The target is a DUF1797 family protein from Aerococcaceae, and the sequence shown may be one domain of it. Its site consists of a strand, a short loop and the helix that follows. The binder is a nanobody (VHH) of 117 residues.

Target sequence: MKASVLTGIIQRLETMTKATEEPEVRRFELDGVEKCQVAYIPSEDAFEMTESSTGTIFRFDNVDLVAIEIFDLLG

Starting binder: QLQLVESGGGLVQAGGSLRLSCTASGSPGRMGWFRQGPGKEREFVAVIKISNGNTYYVDSVKGRFTISRDNAKNTLYLQMNSLKSEDTAVYYCAAHRAKSPSLRMYWGKGTRVTVSS

Numbering runs sequentially along each chain, not by an antibody scheme. On the target, the strand supplies I57, F58, R59 and F60, the loop D61 and N62, and the helix D64, L65, I68, E69, F71 and D72. All structures and binding outcomes here are computed predictions, not measurements.

Each step makes one mutation in the reference, the best binder so far. At first this is the starting design, which has no reliable predicted placement on the target.

## Step 1: S102→R

With S102→R in place, the binder is predicted to bind about as well as the reference. The mutation puts a long, positive side chain in place of a small hydroxyl in CDR3, the third binding loop. Neither version docks convincingly, and serine stays.

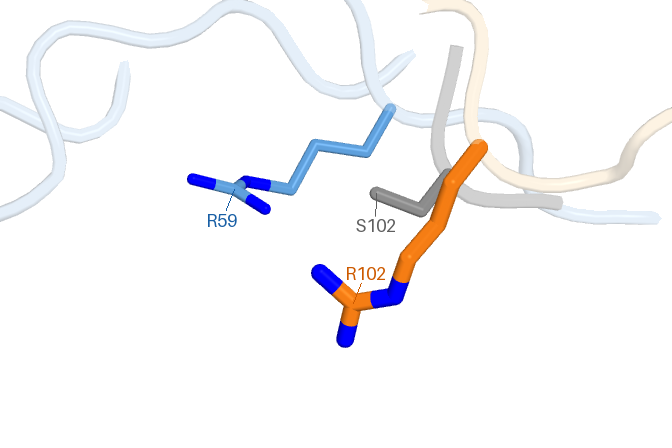
S102→R near target R59, with the old side chain in gray, the new in orange and the target in blue. Only one of the repeated predictions is pictured each time, with dashes for its possible hydrogen bonds; the text goes by what most predictions agree on, which may be fewer bonds.

## Step 2: Y56→F

If Y56→F is applied, predicted binding stays roughly flat. This position, just after CDR2, keeps its aromatic ring and loses its hydroxyl. With both placements uncertain, we cannot tell what the hydroxyl contributes. The reference keeps tyrosine.

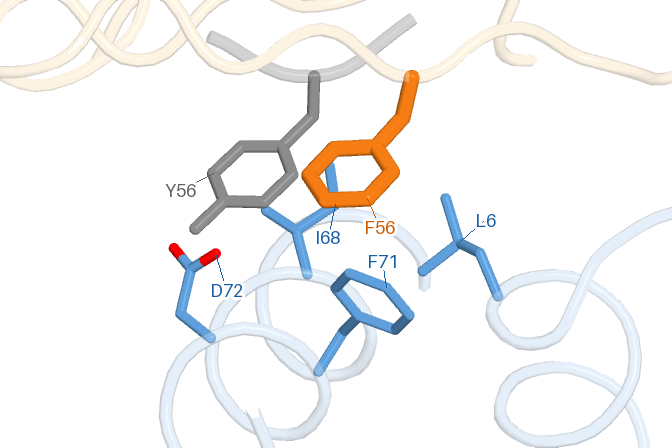
Y56→F with target L6, I68, F71 and D72.

## Step 3: V47→Q

V47→Q appears detrimental to predicted binding. A compact hydrophobic residue at the approach to CDR2 becomes longer and polar. The position may prefer a nonpolar side chain, though neither design offers dependable contacts to confirm this. Valine stays.

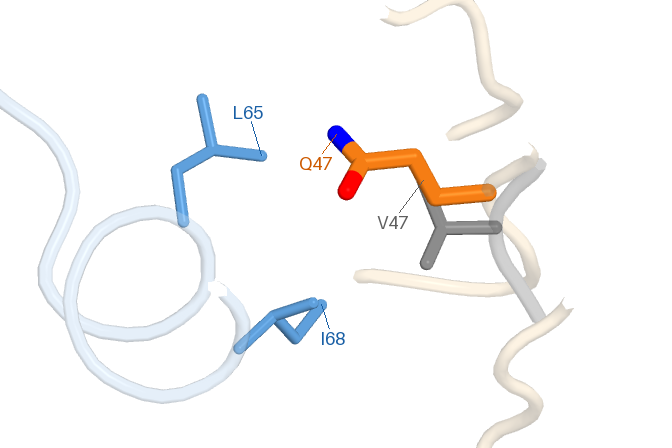
V47→Q beside target L65 and I68.

## Step 4: M105→Q

With M105→Q, the binder is expected to bind worse. Glutamine has about the reach of methionine but brings a polar amide to this late CDR3 position. Lost hydrophobic character is a possible cause, although both poses are uncertain. The mutation is dropped.

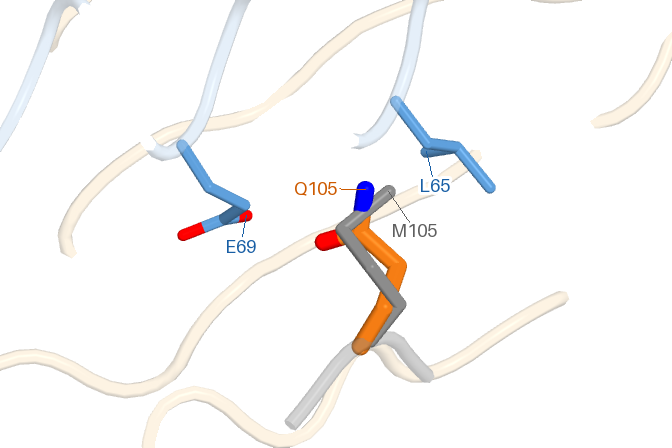
M105→Q with target L65 and E69, the old binder superimposed on the new pose.

## Step 5: S102→Y

If we make S102→Y, computed binding holds about level. A large aromatic ring leaves the binder without a settled placement, just as arginine does, and the reference is unchanged.

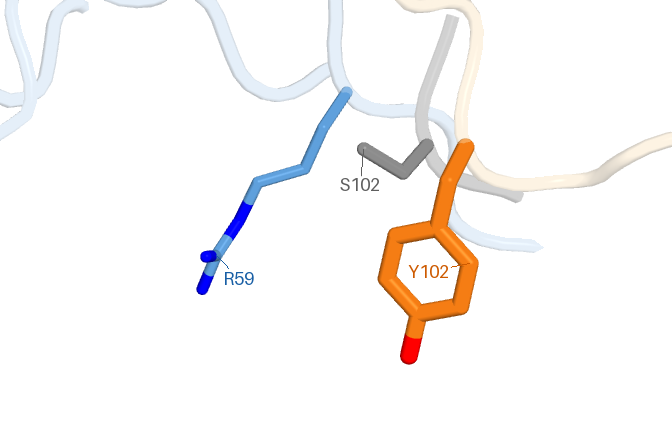
S102→Y near target R59.

## Step 6: R104→E

R104→E looks harmful to modelled binding. It reverses a CDR3 charge from positive to negative, which may be unwelcome at a site rich in acidic residues. Neither structure is reliable enough to identify a repelling pair. Arginine is retained.

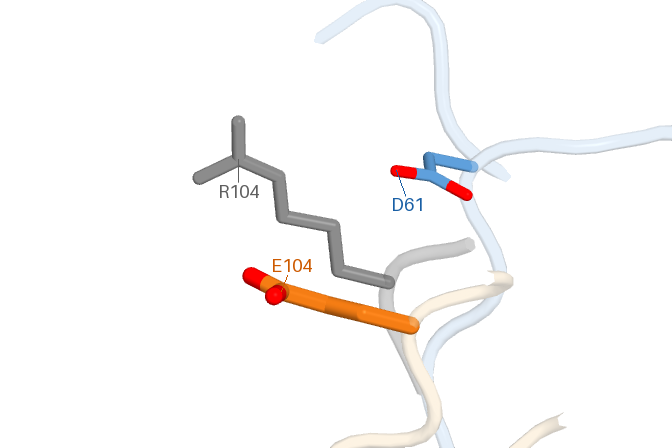
R104→E near target D61.

## Step 7: S102→Q

Carrying S102→Q, the binder is predicted to bind much as before. The neutral amide can hydrogen bond farther from the backbone than serine can, but the docking remains unresolved. The mutation is not kept.

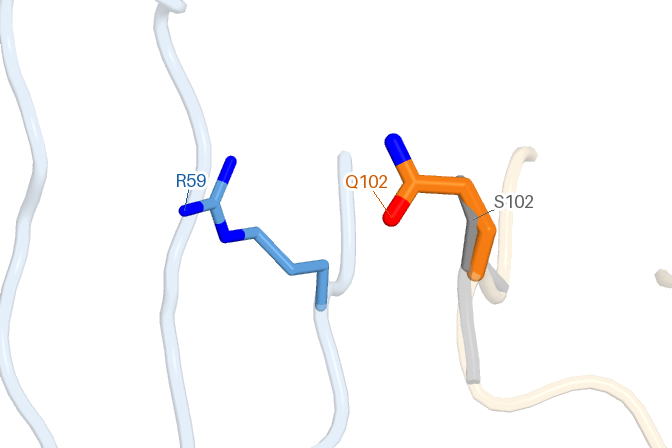
S102→Q shown with target R59.

## Step 8: M105→K

If M105→K is applied, binding is expected to fall, so methionine stays. There are no trustworthy contacts to compare. Still, both a charged and a neutral polar replacement now fare worse, which suggests a preference for a nonpolar side chain.

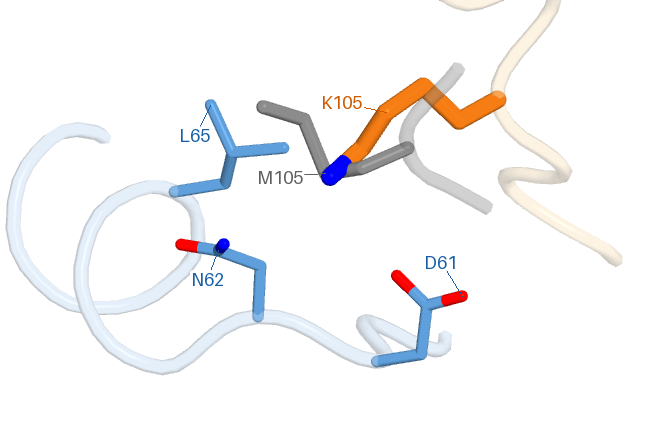
M105→K with target D61, N62 and L65.

## Step 9: K49→L

K49→L appears to weaken predicted binding. CDR2 trades a positive charge for a branched hydrocarbon. This may reduce attraction to the acidic target, but the uncertain poses cannot establish that. Lysine remains.

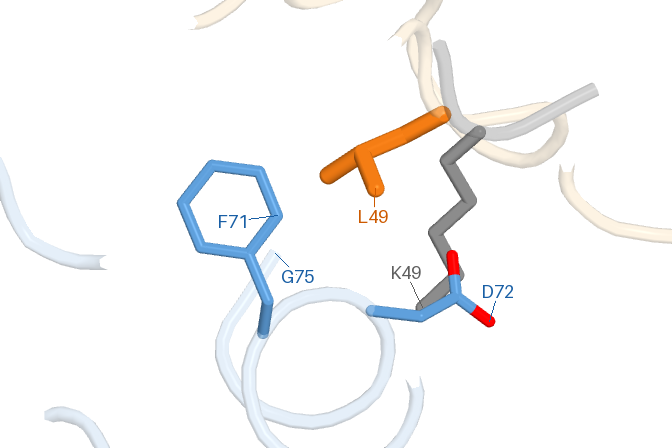
K49→L with target F71, D72 and G75, the old binder overlaid on the new pose.

## Step 10: S102→D

With S102→D in place, the binder is predicted to bind far better, and it becomes the reference. The complex now has a credible pose, in which binder D102 only grazes target R59.

A negative carboxylate near a positive arginine suggests electrostatic attraction, which serine, arginine, tyrosine and glutamine cannot offer in the same way. No salt bridge is modelled between the two, however, and so slight a contact does not by itself explain so large a gain.

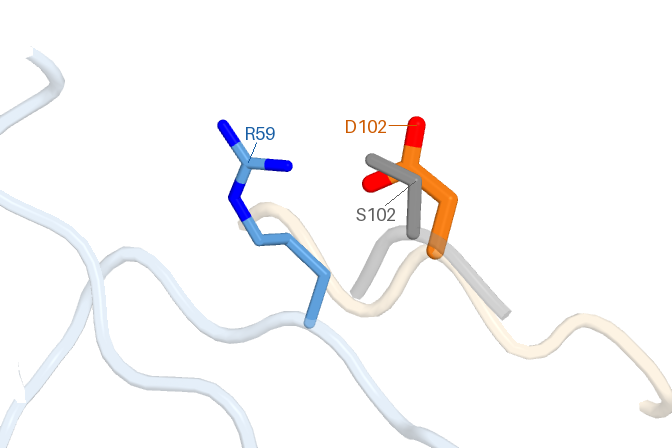
S102→D alongside target R59.

## Step 11: P101→A

If P101→A is added, predicted binding changes little. Binder P101 makes a backbone-to-backbone hydrogen bond with target R59. Alanine preserves it and also rests against target F58. A main-chain bond can survive a change of side chain, which may explain the tolerance. The extra packing brings no clear benefit, and proline stays.

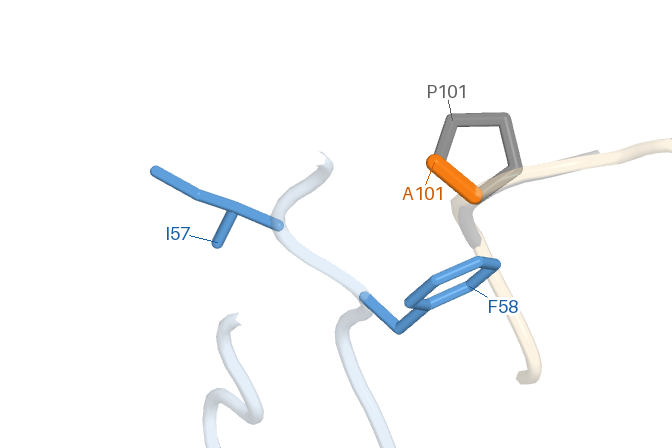
P101→A with target I57 and F58.

## Step 12: D102→N

D102→N appears unfavorable for computed binding. Both residues make only marginal contact with target R59, and the variant loses ground despite a new salt bridge between binder K49 and target D72. Asparagine keeps nearly the shape of aspartate without its charge, supporting the inference that charge matters here. D102 is kept.

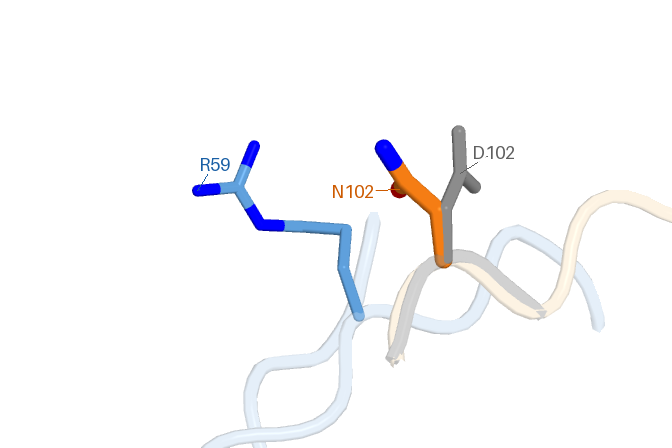
D102→N near target R59.

## Step 13: H96→P

With H96→P, the binder is expected to bind far worse. Histidine, near the start of CDR3, lies against target L65, whereas the proline variant has no reliable placement. Proline restricts the backbone and removes its amide hydrogen, so a distorted loop may matter more than the lost contact. Histidine stays.

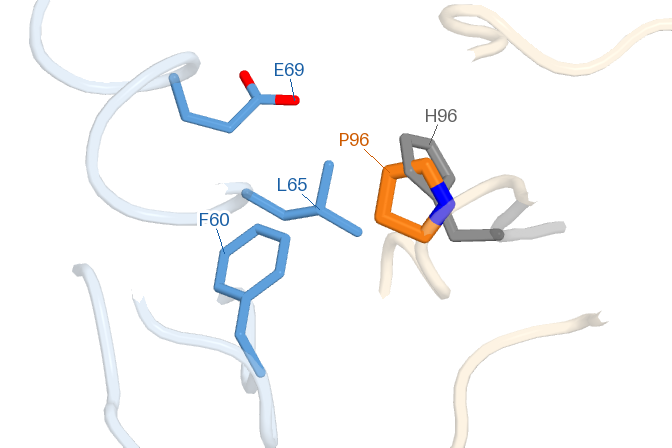
H96→P with target F60, L65 and E69.

## Step 14: M105→F

If we apply M105→F, modelled binding goes down. Like methionine, phenylalanine makes a backbone hydrogen bond to target D61 and sits against target N62 and L65, so the contacts do not explain the loss. The rigid ring may be too bulky for a comfortable fit. The reference stands.

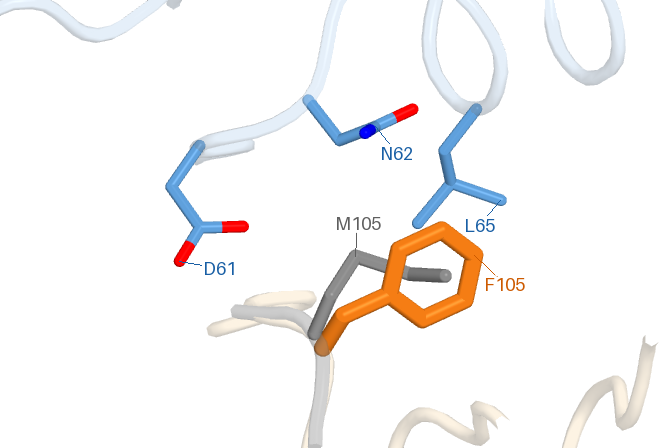
M105→F beside target D61, N62 and L65.

## Step 15: M105→V

M105→V appears beneficial to predicted binding, and V105 joins D102 in the reference. Valine keeps the backbone hydrogen bond to target D61 and the packing with target N62. It gives up contact with target L65, as does binder H96.

The prediction therefore improves even as contacts disappear. Valine is small, nonpolar and β-branched, and may suit an extended backbone beside the target loop. That reading also fits the poorer results of glutamine, lysine and phenylalanine.

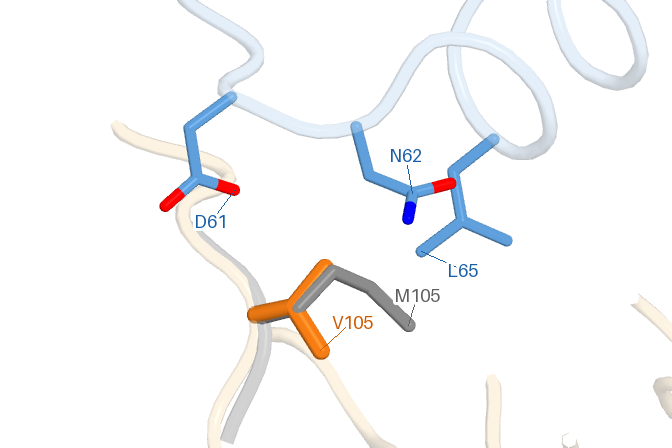
M105→V with target D61, N62 and L65.

## Step 16: R104→A

With R104→A in place, the binder is predicted to bind much worse. Arginine only brushes target R59 and D61, and alanine does the same, so direct contacts leave the drop unexplained. Longer-range attraction to the acidic site, or support for the shape of CDR3, may be lost. Arginine stays.

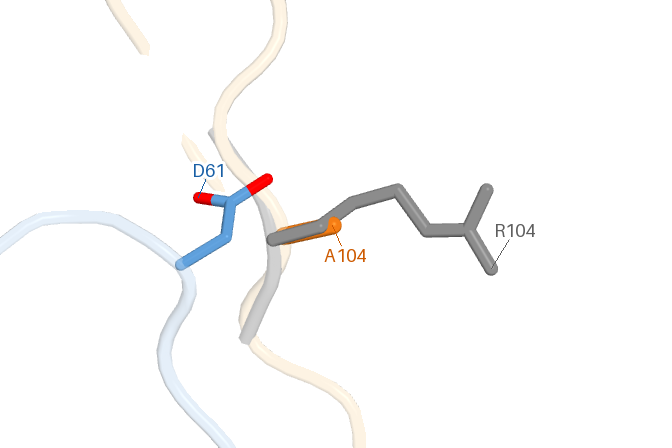
R104→A near target D61.

## Step 17: R104→Q

If R104→Q is applied, computed binding falls sharply. The light contacts with target R59 and D61 give way to an uncertain placement of the whole binder. A long polar side chain does not seem to be enough: glutamate, alanine and glutamine all lack the positive charge, and all fare worse. R104 is retained.

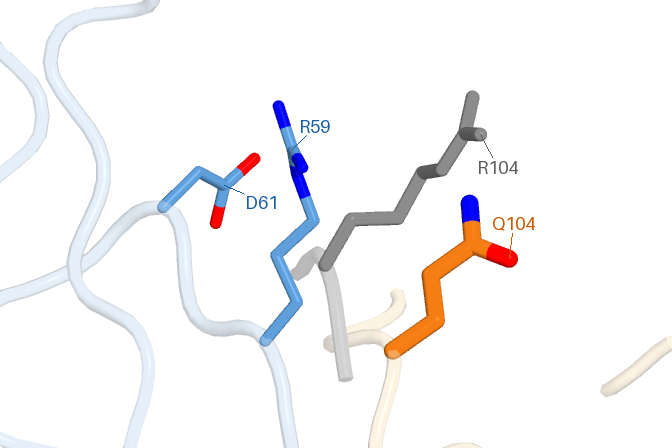
R104→Q with target R59 and D61.

## Step 18: L103→V

L103→V looks detrimental to modelled binding. In CDR3, leucine packs against target F58 and F60 and shares a backbone hydrogen bond with target R59. Valine keeps that bond and the F60 contact but no longer reaches F58.

It also gains a backbone bond with target D61, while binder H96 regains contact with target L65. These additions seem not to repay the lost packing against the aromatic ring, and leucine stays.

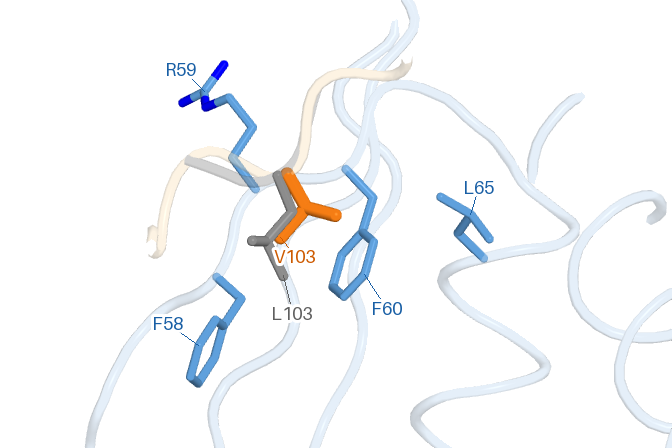
L103→V with target F58, R59, F60 and L65.

## Step 19: L103→W

Carrying L103→W, the binder is expected to bind far worse. Where leucine fits against target F58 and F60 and bonds to the backbone of target R59, tryptophan leaves no dependable pose. Its large indole may prevent the two backbones from approaching. The mutation is dropped.

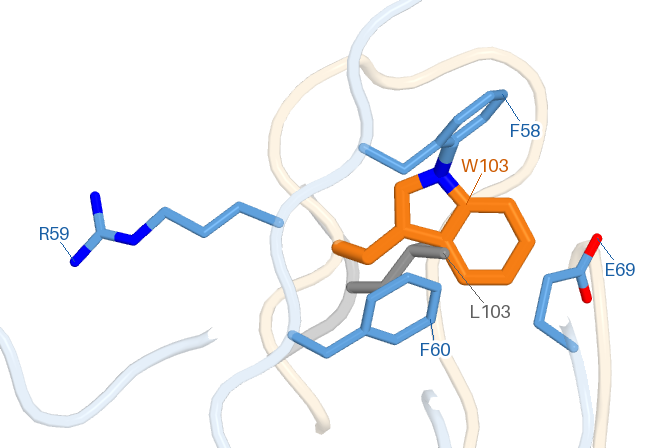
L103→W with target F58, R59, F60 and E69.

## What the target wants

The best design in the series carries S102→D + M105→V. It is predicted to bind far better than the start, and its interface is modelled with moderate confidence.

Final binder: QLQLVESGGGLVQAGGSLRLSCTASGSPGRMGWFRQGPGKEREFVAVIKISNGNTYYVDSVKGRFTISRDNAKNTLYLQMNSLKSEDTAVYYCAAHRAKSPDLRVYWGKGTRVTVSS

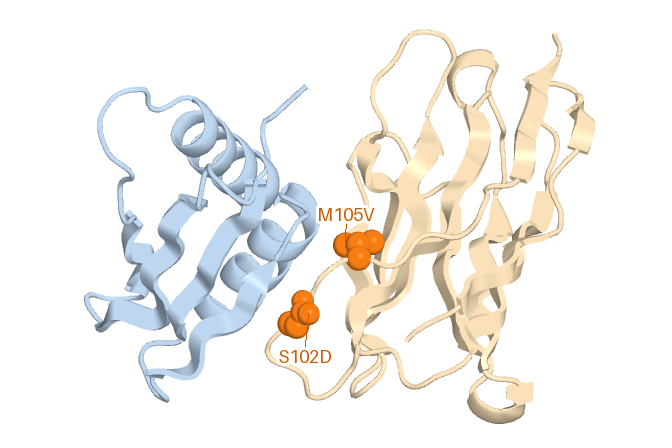
The whole final complex, with the target in pale blue, the binder in pale orange and the side chains changed by S102→D + M105→V as orange spheres.

Along the target's strand and loop, the predictions favor a CDR3 that makes backbone hydrogen bonds, from binder P101 and L103 to target R59 and from binder V105 to target D61. Binder position 101 accepts proline or alanine. Position 103 does best with leucine, a medium-sized hydrophobic residue that reaches both target F58 and F60, and position 105 with compact valine against target N62. The predictions also favor negative aspartate at binder position 102 and positive arginine at 104, although both make little direct contact.

On the target's helix, binder R30 forms salt bridges with target E69 and D72. Binder F34 meets target N62 and D64, binder F44 covers target D64 and I68, and binder V47 also touches I68. Binder Y56 lies against target I68, F71 and D72 and hydrogen bonds to the last. This suggests a positive charge for the acidic pair, with aromatic or nonpolar side chains alongside. The evidence is thinner here, since binder R30, F34 and F44 are never varied, and V47 and Y56 only while the pose is uncertain.

In the binder, the predictions argue against removing the charges at 49, 102 or 104, placing glutamine at 47 or proline at 96, shrinking or greatly enlarging L103, and putting a long polar or bulky aromatic side chain at 105.